Editing a minibinder against a Diaporthe fascin domain-containing protein

The target is a fascin domain-containing protein from Diaporthe.

Target sequence: MYQYNMATDSKREDNRFDDATDAASTTCPISTPPTTAAHPEYLWNGPGSVPYPEHTFQIFQKDSGKSIAIAGDKAKLDRLGFFNSSDTHWLCVKQDGYFGFQHTETGVYLGHDGQSGIRASAPHLKQWELWTPREHPAGGYELLSPCGGSSLMVLCVDRDGSTLVRRRHGTTLWEFVKV

Starting minibinder: EESEEEIRRLARRLRRELLRELRRILRRGGSGEEIDNVIRRGAYAFSKIMKLNPREALEYAREVYREAQ

Predicted starting complex, target first:
Amino acid sequence: MYQYNMATDSKREDNRFDDATDAASTTCPISTPPTTAAHPEYLWNGPGSVPYPEHTFQIFQKDSGKSIAIAGDKAKLDRLGFFNSSDTHWLCVKQDGYFGFQHTETGVYLGHDGQSGIRASAPHLKQWELWTPREHPAGGYELLSPCGGSSLMVLCVDRDGSTLVRRRHGTTLWEFVKV
Amino acid sequence: EESEEEIRRLARRLRRELLRELRRILRRGGSGEEIDNVIRRGAYAFSKIMKLNPREALEYAREVYREAQ
């Protein structure tokens, strides 16, 4: 078992990670860097920043296979959705340096209730529907909710594994998968 | 927590759904971008259900795409 042993810079620097695939194919005029998710086979949306505005995403709790789904006037985690389930489709928009997530079928925004509760009932993108994704070193993103001054709360999953809440502290991570 | 049997059942269902979706897109002449998006979404789901790394999951989903053609 030598996976990391072989991580001496020598071989790994160009790594078979096709991903980092390099020189061999990199000199190609790929200009791929300006091209977005249509090309990245390695990651679900490529290594570039996600989410990005004007595109629709599913928002998964990292490593759980559950995604944020609208449920009445609230949002909850649901098991792996079917490919055509619009309940889990959120249009990413950007306003004033923040992101919003608008449910594509109903037009309401993912937001909070002024406290720790999470709702999906606001027809407009206002203070309670603003989110900032923050990339985490372990992979995935925190979803941060402004809560006064420079304070931020994190979007989390309650102990039942499906109810969404925001908290001052939490370790829940999210992944975005472009639809 | 999920049993091995349940995982296999979910994986078979997901594979069937992915195949159906890819065929639907192909029949109506959908774009390569649409195909790529569906492959990626399928690969993501396969990775979580079957605990495949991203490369393995993408290859599995591409295999389904080859079958759809």

All structures and binding effects described here are computed predictions, not measurements.

The first trial is A43L+Y44R, in the binder's second helix. Both original residues rest on target Trp44, and binder Tyr44 also contacts the target's Phe60 and Val177 and hydrogen-bonds to its Glu175. With these edits, predicted binding falls relative to the starting design, our template. No reliable pose emerges, perhaps because arginine replaces the ring poorly or leucine crowds the tryptophan.

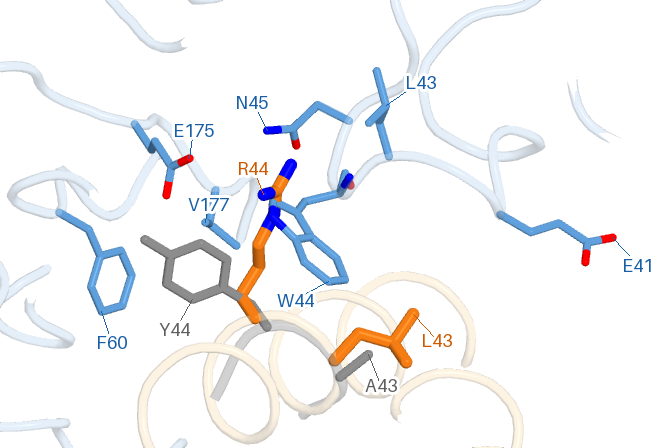
A43L+Y44R overlaid on the earlier pose near target Trp44, Phe60 and Glu175, with old side chains gray, new ones orange and target residues blue. Throughout, dashed lines are the polar contacts of just the one model drawn; the text follows the consensus of the predictions, so the two can differ.

G42Q+Y44M changes the same tyrosine and a glycine that grazes target Phe83. Modelled engagement is reduced, and the placement becomes uncertain. Methionine offers neither ring nor hydroxyl, though glutamine may also be too bulky.

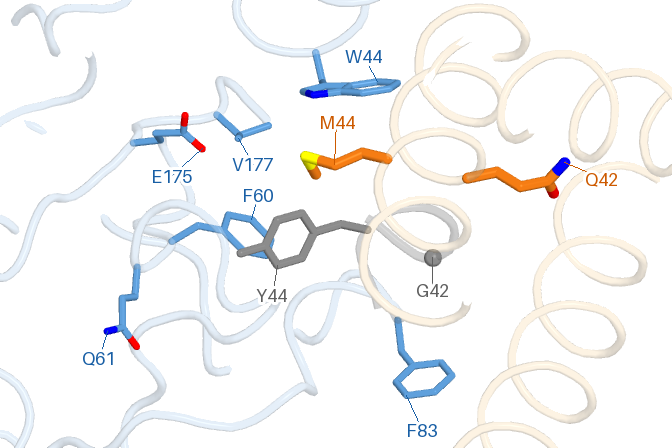
G42Q+Y44M with target Trp44, Phe60, Phe83 and Glu175.

A57E+L58T replaces two third-helix residues lying against target Trp44. Predicted affinity is lost, with no dependable pose. Polar side chains probably make a poor cover for the indole ring.

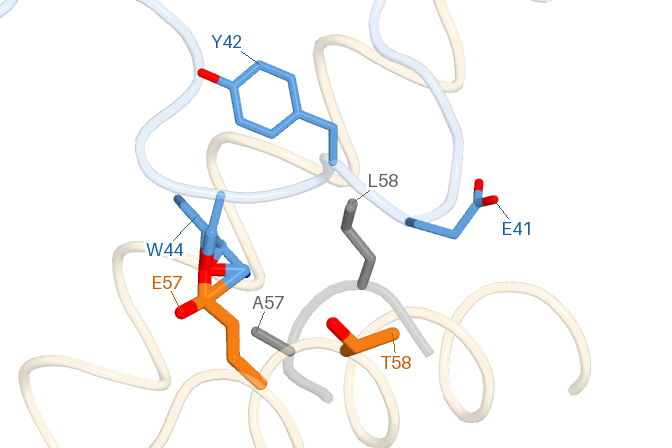
A57E+L58T with target Glu41, Tyr42 and Trp44.

R40E+A57Q also alters two contacts with target Trp44. Binder Arg40, in the second helix, hydrogen-bonds to that residue's backbone but sits near the like-charged target Lys178. Computationally, the variant compares unfavorably with the template and finds no clear position. Any benefit from reversing the charge seems outweighed by disturbing the tryptophan's surroundings.

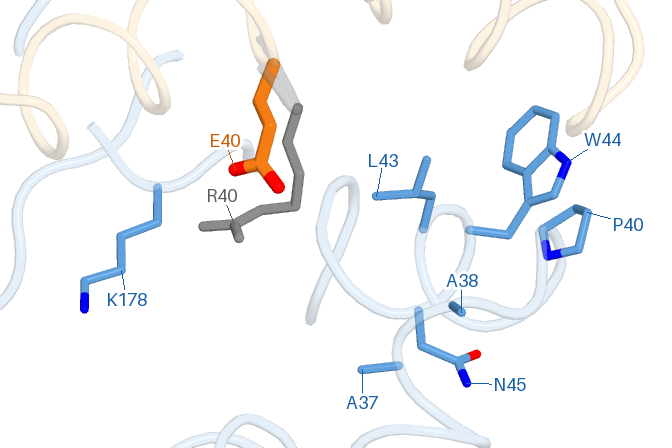
R40E with target Leu43, Trp44 and Lys178.

E6Q+E17Q neutralizes two first-helix glutamates: Glu6 has no steady contact, while Glu17 leans on target Phe83. Predicted binding appears essentially unaffected, so the template stays. The pose shifts, binder Leu10 reaches target Arg79, and Gln17 still meets Phe83, suggesting that this contact needs no charge.

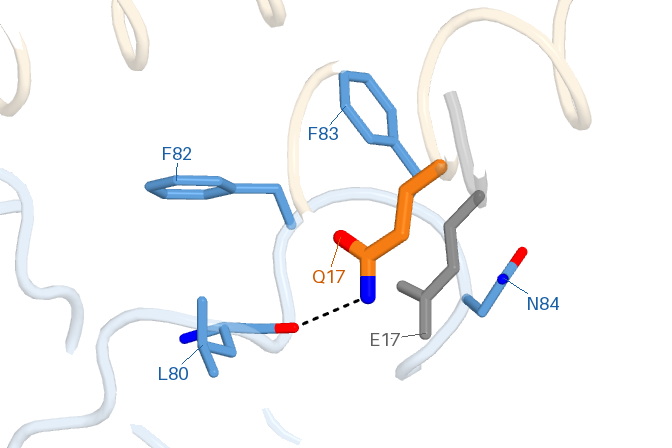
E17Q with target Phe82, Phe83 and Asn84.

V38A+L58W changes a second-helix valine without steady contacts and the leucine on target Trp44. Modelled engagement improves greatly, and this becomes the template. Binder Trp58 spans target Pro33 and Trp44, while Ala38 brushes target Phe83. In the shifted pose, binder Glu17, Arg40 and Arg41 gain hydrogen bonds to the target's Phe83 backbone, Lys178 backbone and Gln58, respectively. Binder Asn37 leaves target Val179, and binder Lys48 loses its salt bridge to target Asp63. The broader aromatic surface is a plausible cause, although the smaller alanine could also help the helix settle.

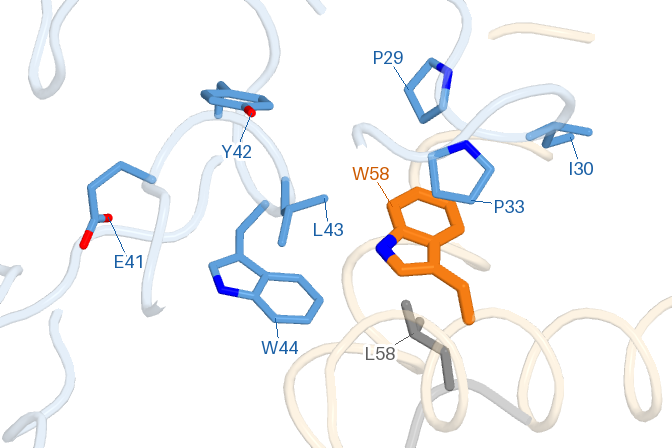
L58W with target Pro33, Leu43 and Trp44.

I7V+R41L trims a first-helix isoleucine with no steady contact and replaces Arg41, which hydrogen-bonds to target Gln58 and the Phe83 backbone while lying against Phe83 and Val179. Predicted affinity drops sharply, leaving no trustworthy pose. Leucine cannot make those side-chain hydrogen bonds, which may explain the loss.

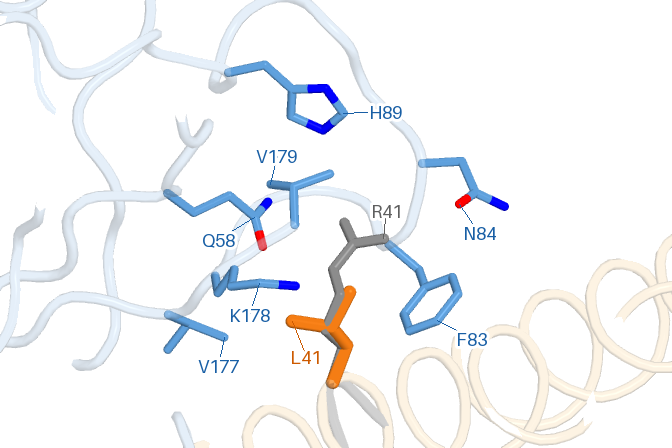
R41L overlaid on the earlier pose near target Gln58, Phe83 and Val179.

R41F+Y44F changes that arginine along with the tyrosine bonded to target Glu175. The computed result is far less favorable than the template, with an unresolved placement. Both positions become aromatic without polar tips, so ring packing alone seems insufficient.

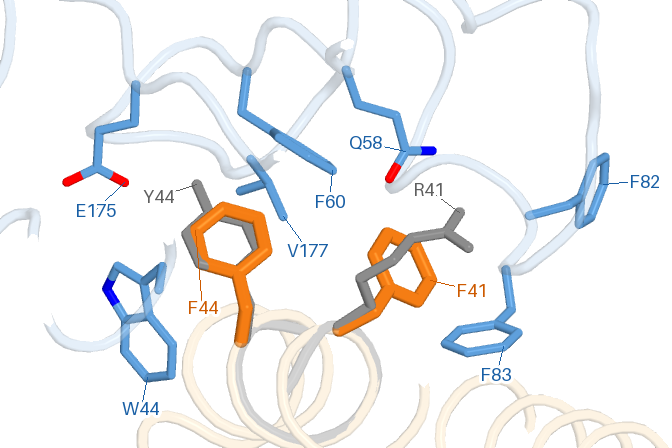
R41F+Y44F overlaid on the earlier pose near target Gln58, Phe60 and Glu175.

L10E+R40N replaces a first-helix leucine, currently without steady contacts, and the arginine that touches target Trp44 and Lys178 and hydrogen-bonds to both backbones. Predicted binding is much diminished, and no convincing pose remains. Asparagine may be too short to keep those bonds, or the new charge may be unwelcome at position 10.

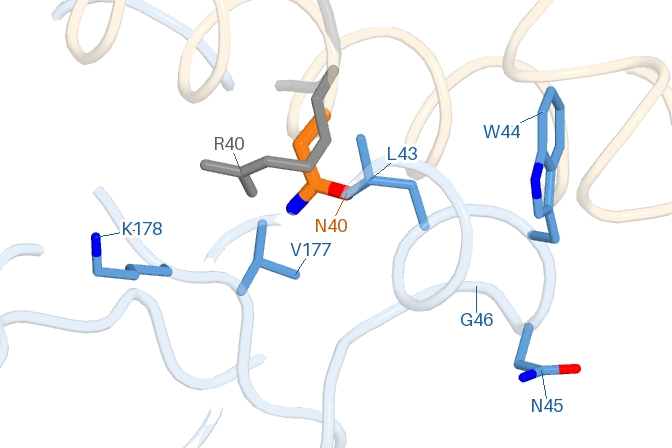
R40N with target Trp44, Gly46 and Lys178.

W58M+R62V changes the third-helix tryptophan on target Pro33 and Trp44, plus an arginine skimming target Ile30 through Pro33. Modelled engagement is greatly reduced, without a well-defined pose. Flexible methionine probably cannot match the flat indole surface, though the valine may contribute.

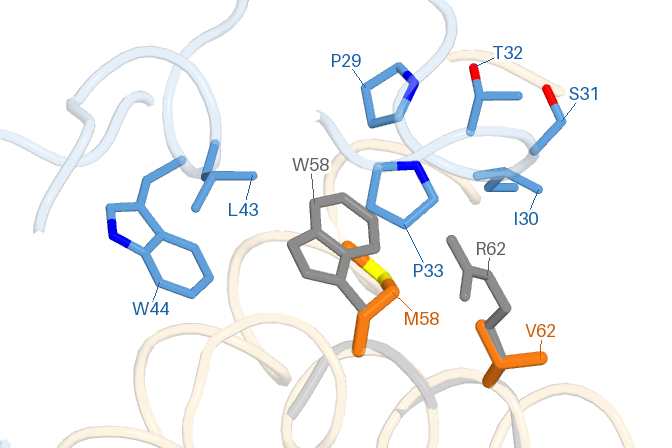
W58M+R62V overlaid on the earlier pose near target Ile30, Pro33 and Trp44.

L18V+R40W shortens a first-helix leucine on target Phe83 and replaces the arginine bridging target Trp44 and Lys178. Much predicted affinity is lost, and the binder cannot be placed reliably. Tryptophan may fit awkwardly here, and valine both reaches less far and favors helices less than leucine.

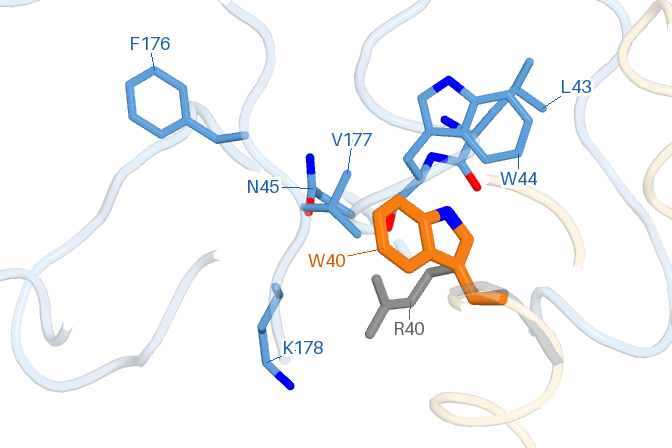
R40W overlaid on the earlier pose near target Trp44, Val177 and Lys178.

L18F+E21Q changes two first-helix residues that rest on target Phe83. Computationally, it binds more favorably and becomes the template. Yet Phe18 makes no steady contact, and Gln21 only brushes target Asn84. The pose shifts so that binder Leu10 and Arg13 meet target Phe83 and binder Glu33 forms a salt bridge with target Lys178. Arg13 leaves target Phe82, and binder Glu17 and Arg40 lose their bonds to the target's Phe83 and Lys178 backbones. The benefit seems to come from repositioning, since the edited residues' own contacts do not explain it.

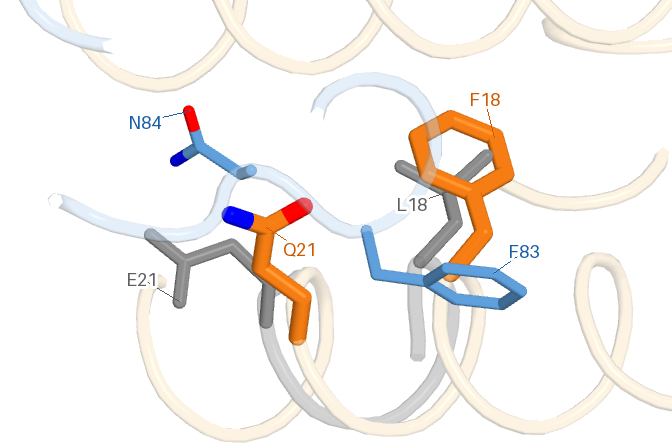
L18F+E21Q with target Phe83 and Asn84.

Y44W+I49V enlarges the binder tyrosine that meets target Trp44, Phe60, Val177 and Glu175, and trims a second-helix isoleucine on target Phe82. Binding appears much weaker in the prediction, with no settled pose. Tryptophan may not reproduce the hydroxyl's geometry, while valine could loosen the contact with Phe82.

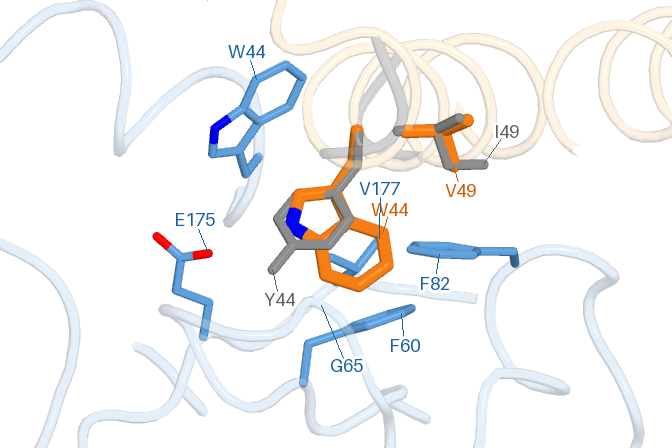
Y44W+I49V overlaid on the earlier pose near target Phe60, Phe82 and Glu175.

E2R+Y44R replaces the same tyrosine and an N-terminal loop glutamate salt-bridged to target Arg79. Modelled engagement falls steeply, and the position is again uncertain. Arg2 would face a like charge, and binder Arg44, despite the nearby target Glu175, would lack the ring's packing.

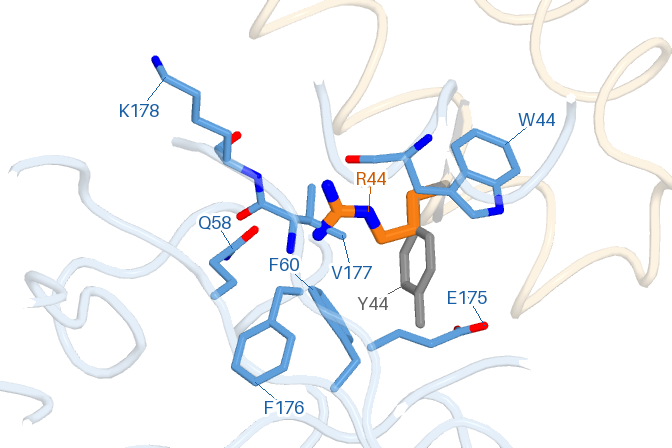
Y44R overlaid on the earlier pose near target Trp44, Phe60 and Glu175.

N37D+R40N changes two second-helix residues. Asn37 now touches target Val179 and hydrogen-bonds to its backbone, while Arg40 bonds to the target's Leu43 backbone and lies against Leu43 and Trp44. Predicted affinity is gained, making this the template. The pose shifts, Asp37 forms a salt bridge with target Lys178, and Asn40 only skims target Trp44, Gly46 and Val177. Adding an acid while removing a positive charge plausibly suits that lysine. R40N fared poorly with L10E on an earlier template, so its effect may depend on context, or L10E may have caused that loss.

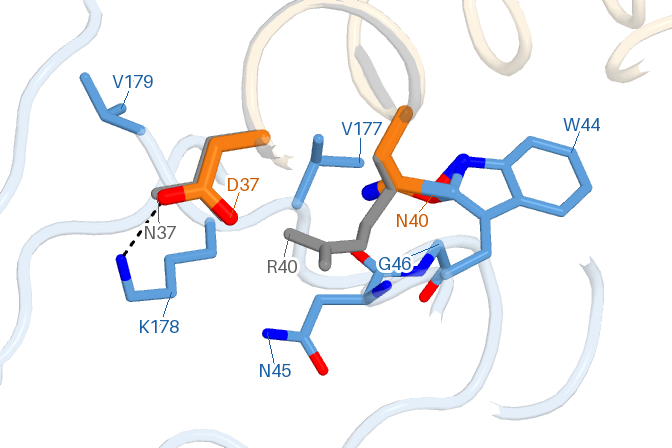
N37D+R40N near target Trp44, Lys178 and Val179, with the old binder overlaid on the new pose.

L10E+R41L replaces the leucine now on target Phe83 and the arginine now against target Asn84, Val177 and Val179. The variant is computed to bind far less favorably than the template. In a shifted pose, Glu10 forms a salt bridge with target Arg79, and Leu41 contacts target Gln58, Phe60, Phe82, Phe83 and Val177. Binder Phe18 reaches Phe83, but binder Arg13 leaves it, and binder Lys48 comes off target Gly65 and Phe82. The new contacts apparently cannot compensate for the disrupted packing. Both edits also appeared in earlier losses, but neither is tested alone.

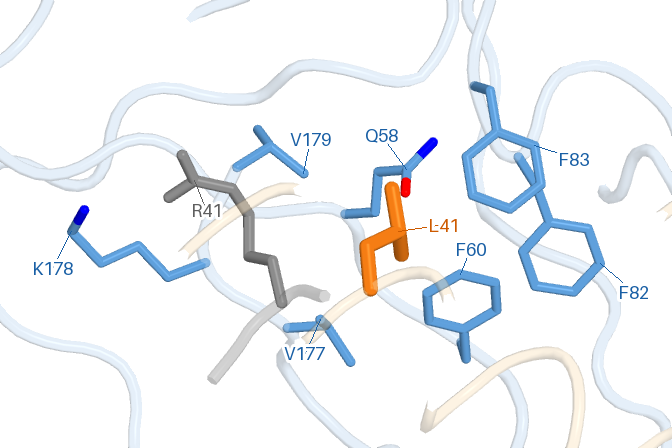
R41L with target Gln58, Phe60, Phe82, Phe83 and Val177.

The best design overall carries V38A+L58W, L18F+E21Q and N37D+R40N. It has a confidently modelled interface and is predicted to bind far better than the start.

Final minibinder: EESEEEIRRLARRLRREFLRQLRRILRRGGSGEEIDDAINRGAYAFSKIMKLNPREAWEYAREVYREAQ

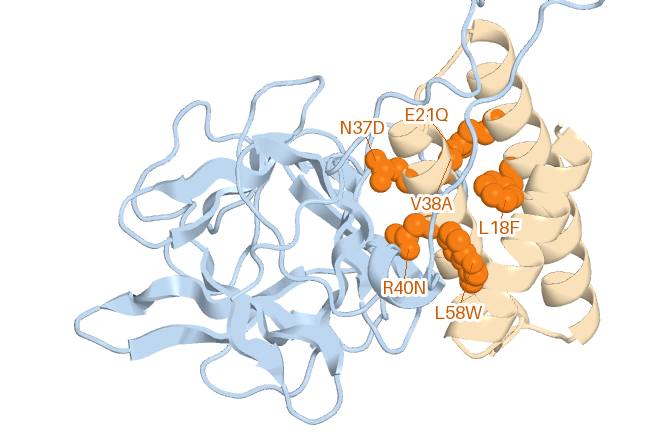
The final complex, with the target pale blue, the binder pale orange and side chains that differ from the start as orange spheres.

For this target, the predictions favor covering exposed aromatic residues and matching the nearby charges. Target Trp44 suits a nonpolar cover of binder Ala43, Pro54 and the large aromatic Trp58. Target Phe83 takes binder Leu10, Leu14 and the long side chains of Arg13 and Glu17, while target Phe82 takes binder Ala45, Ile49 and Lys48. Binder position 44 favors tyrosine, with its ring against target Pro47, Phe60 and Val177 and its hydroxyl available to Glu175, which also pairs with binder Lys48. Position 41 favors arginine along target Asn84, Val177 and Val179. Acids suit binder positions 33 and 37, facing target Lys178, and position 2, facing target Arg79.

The predictions argue against replacing binder Tyr44, making position 41 hydrophobic, putting an acid at 10, or placing polar residues at 57 and 58. Because every trial pairs two edits, these preferences remain inferences, firmest where different pairings agree.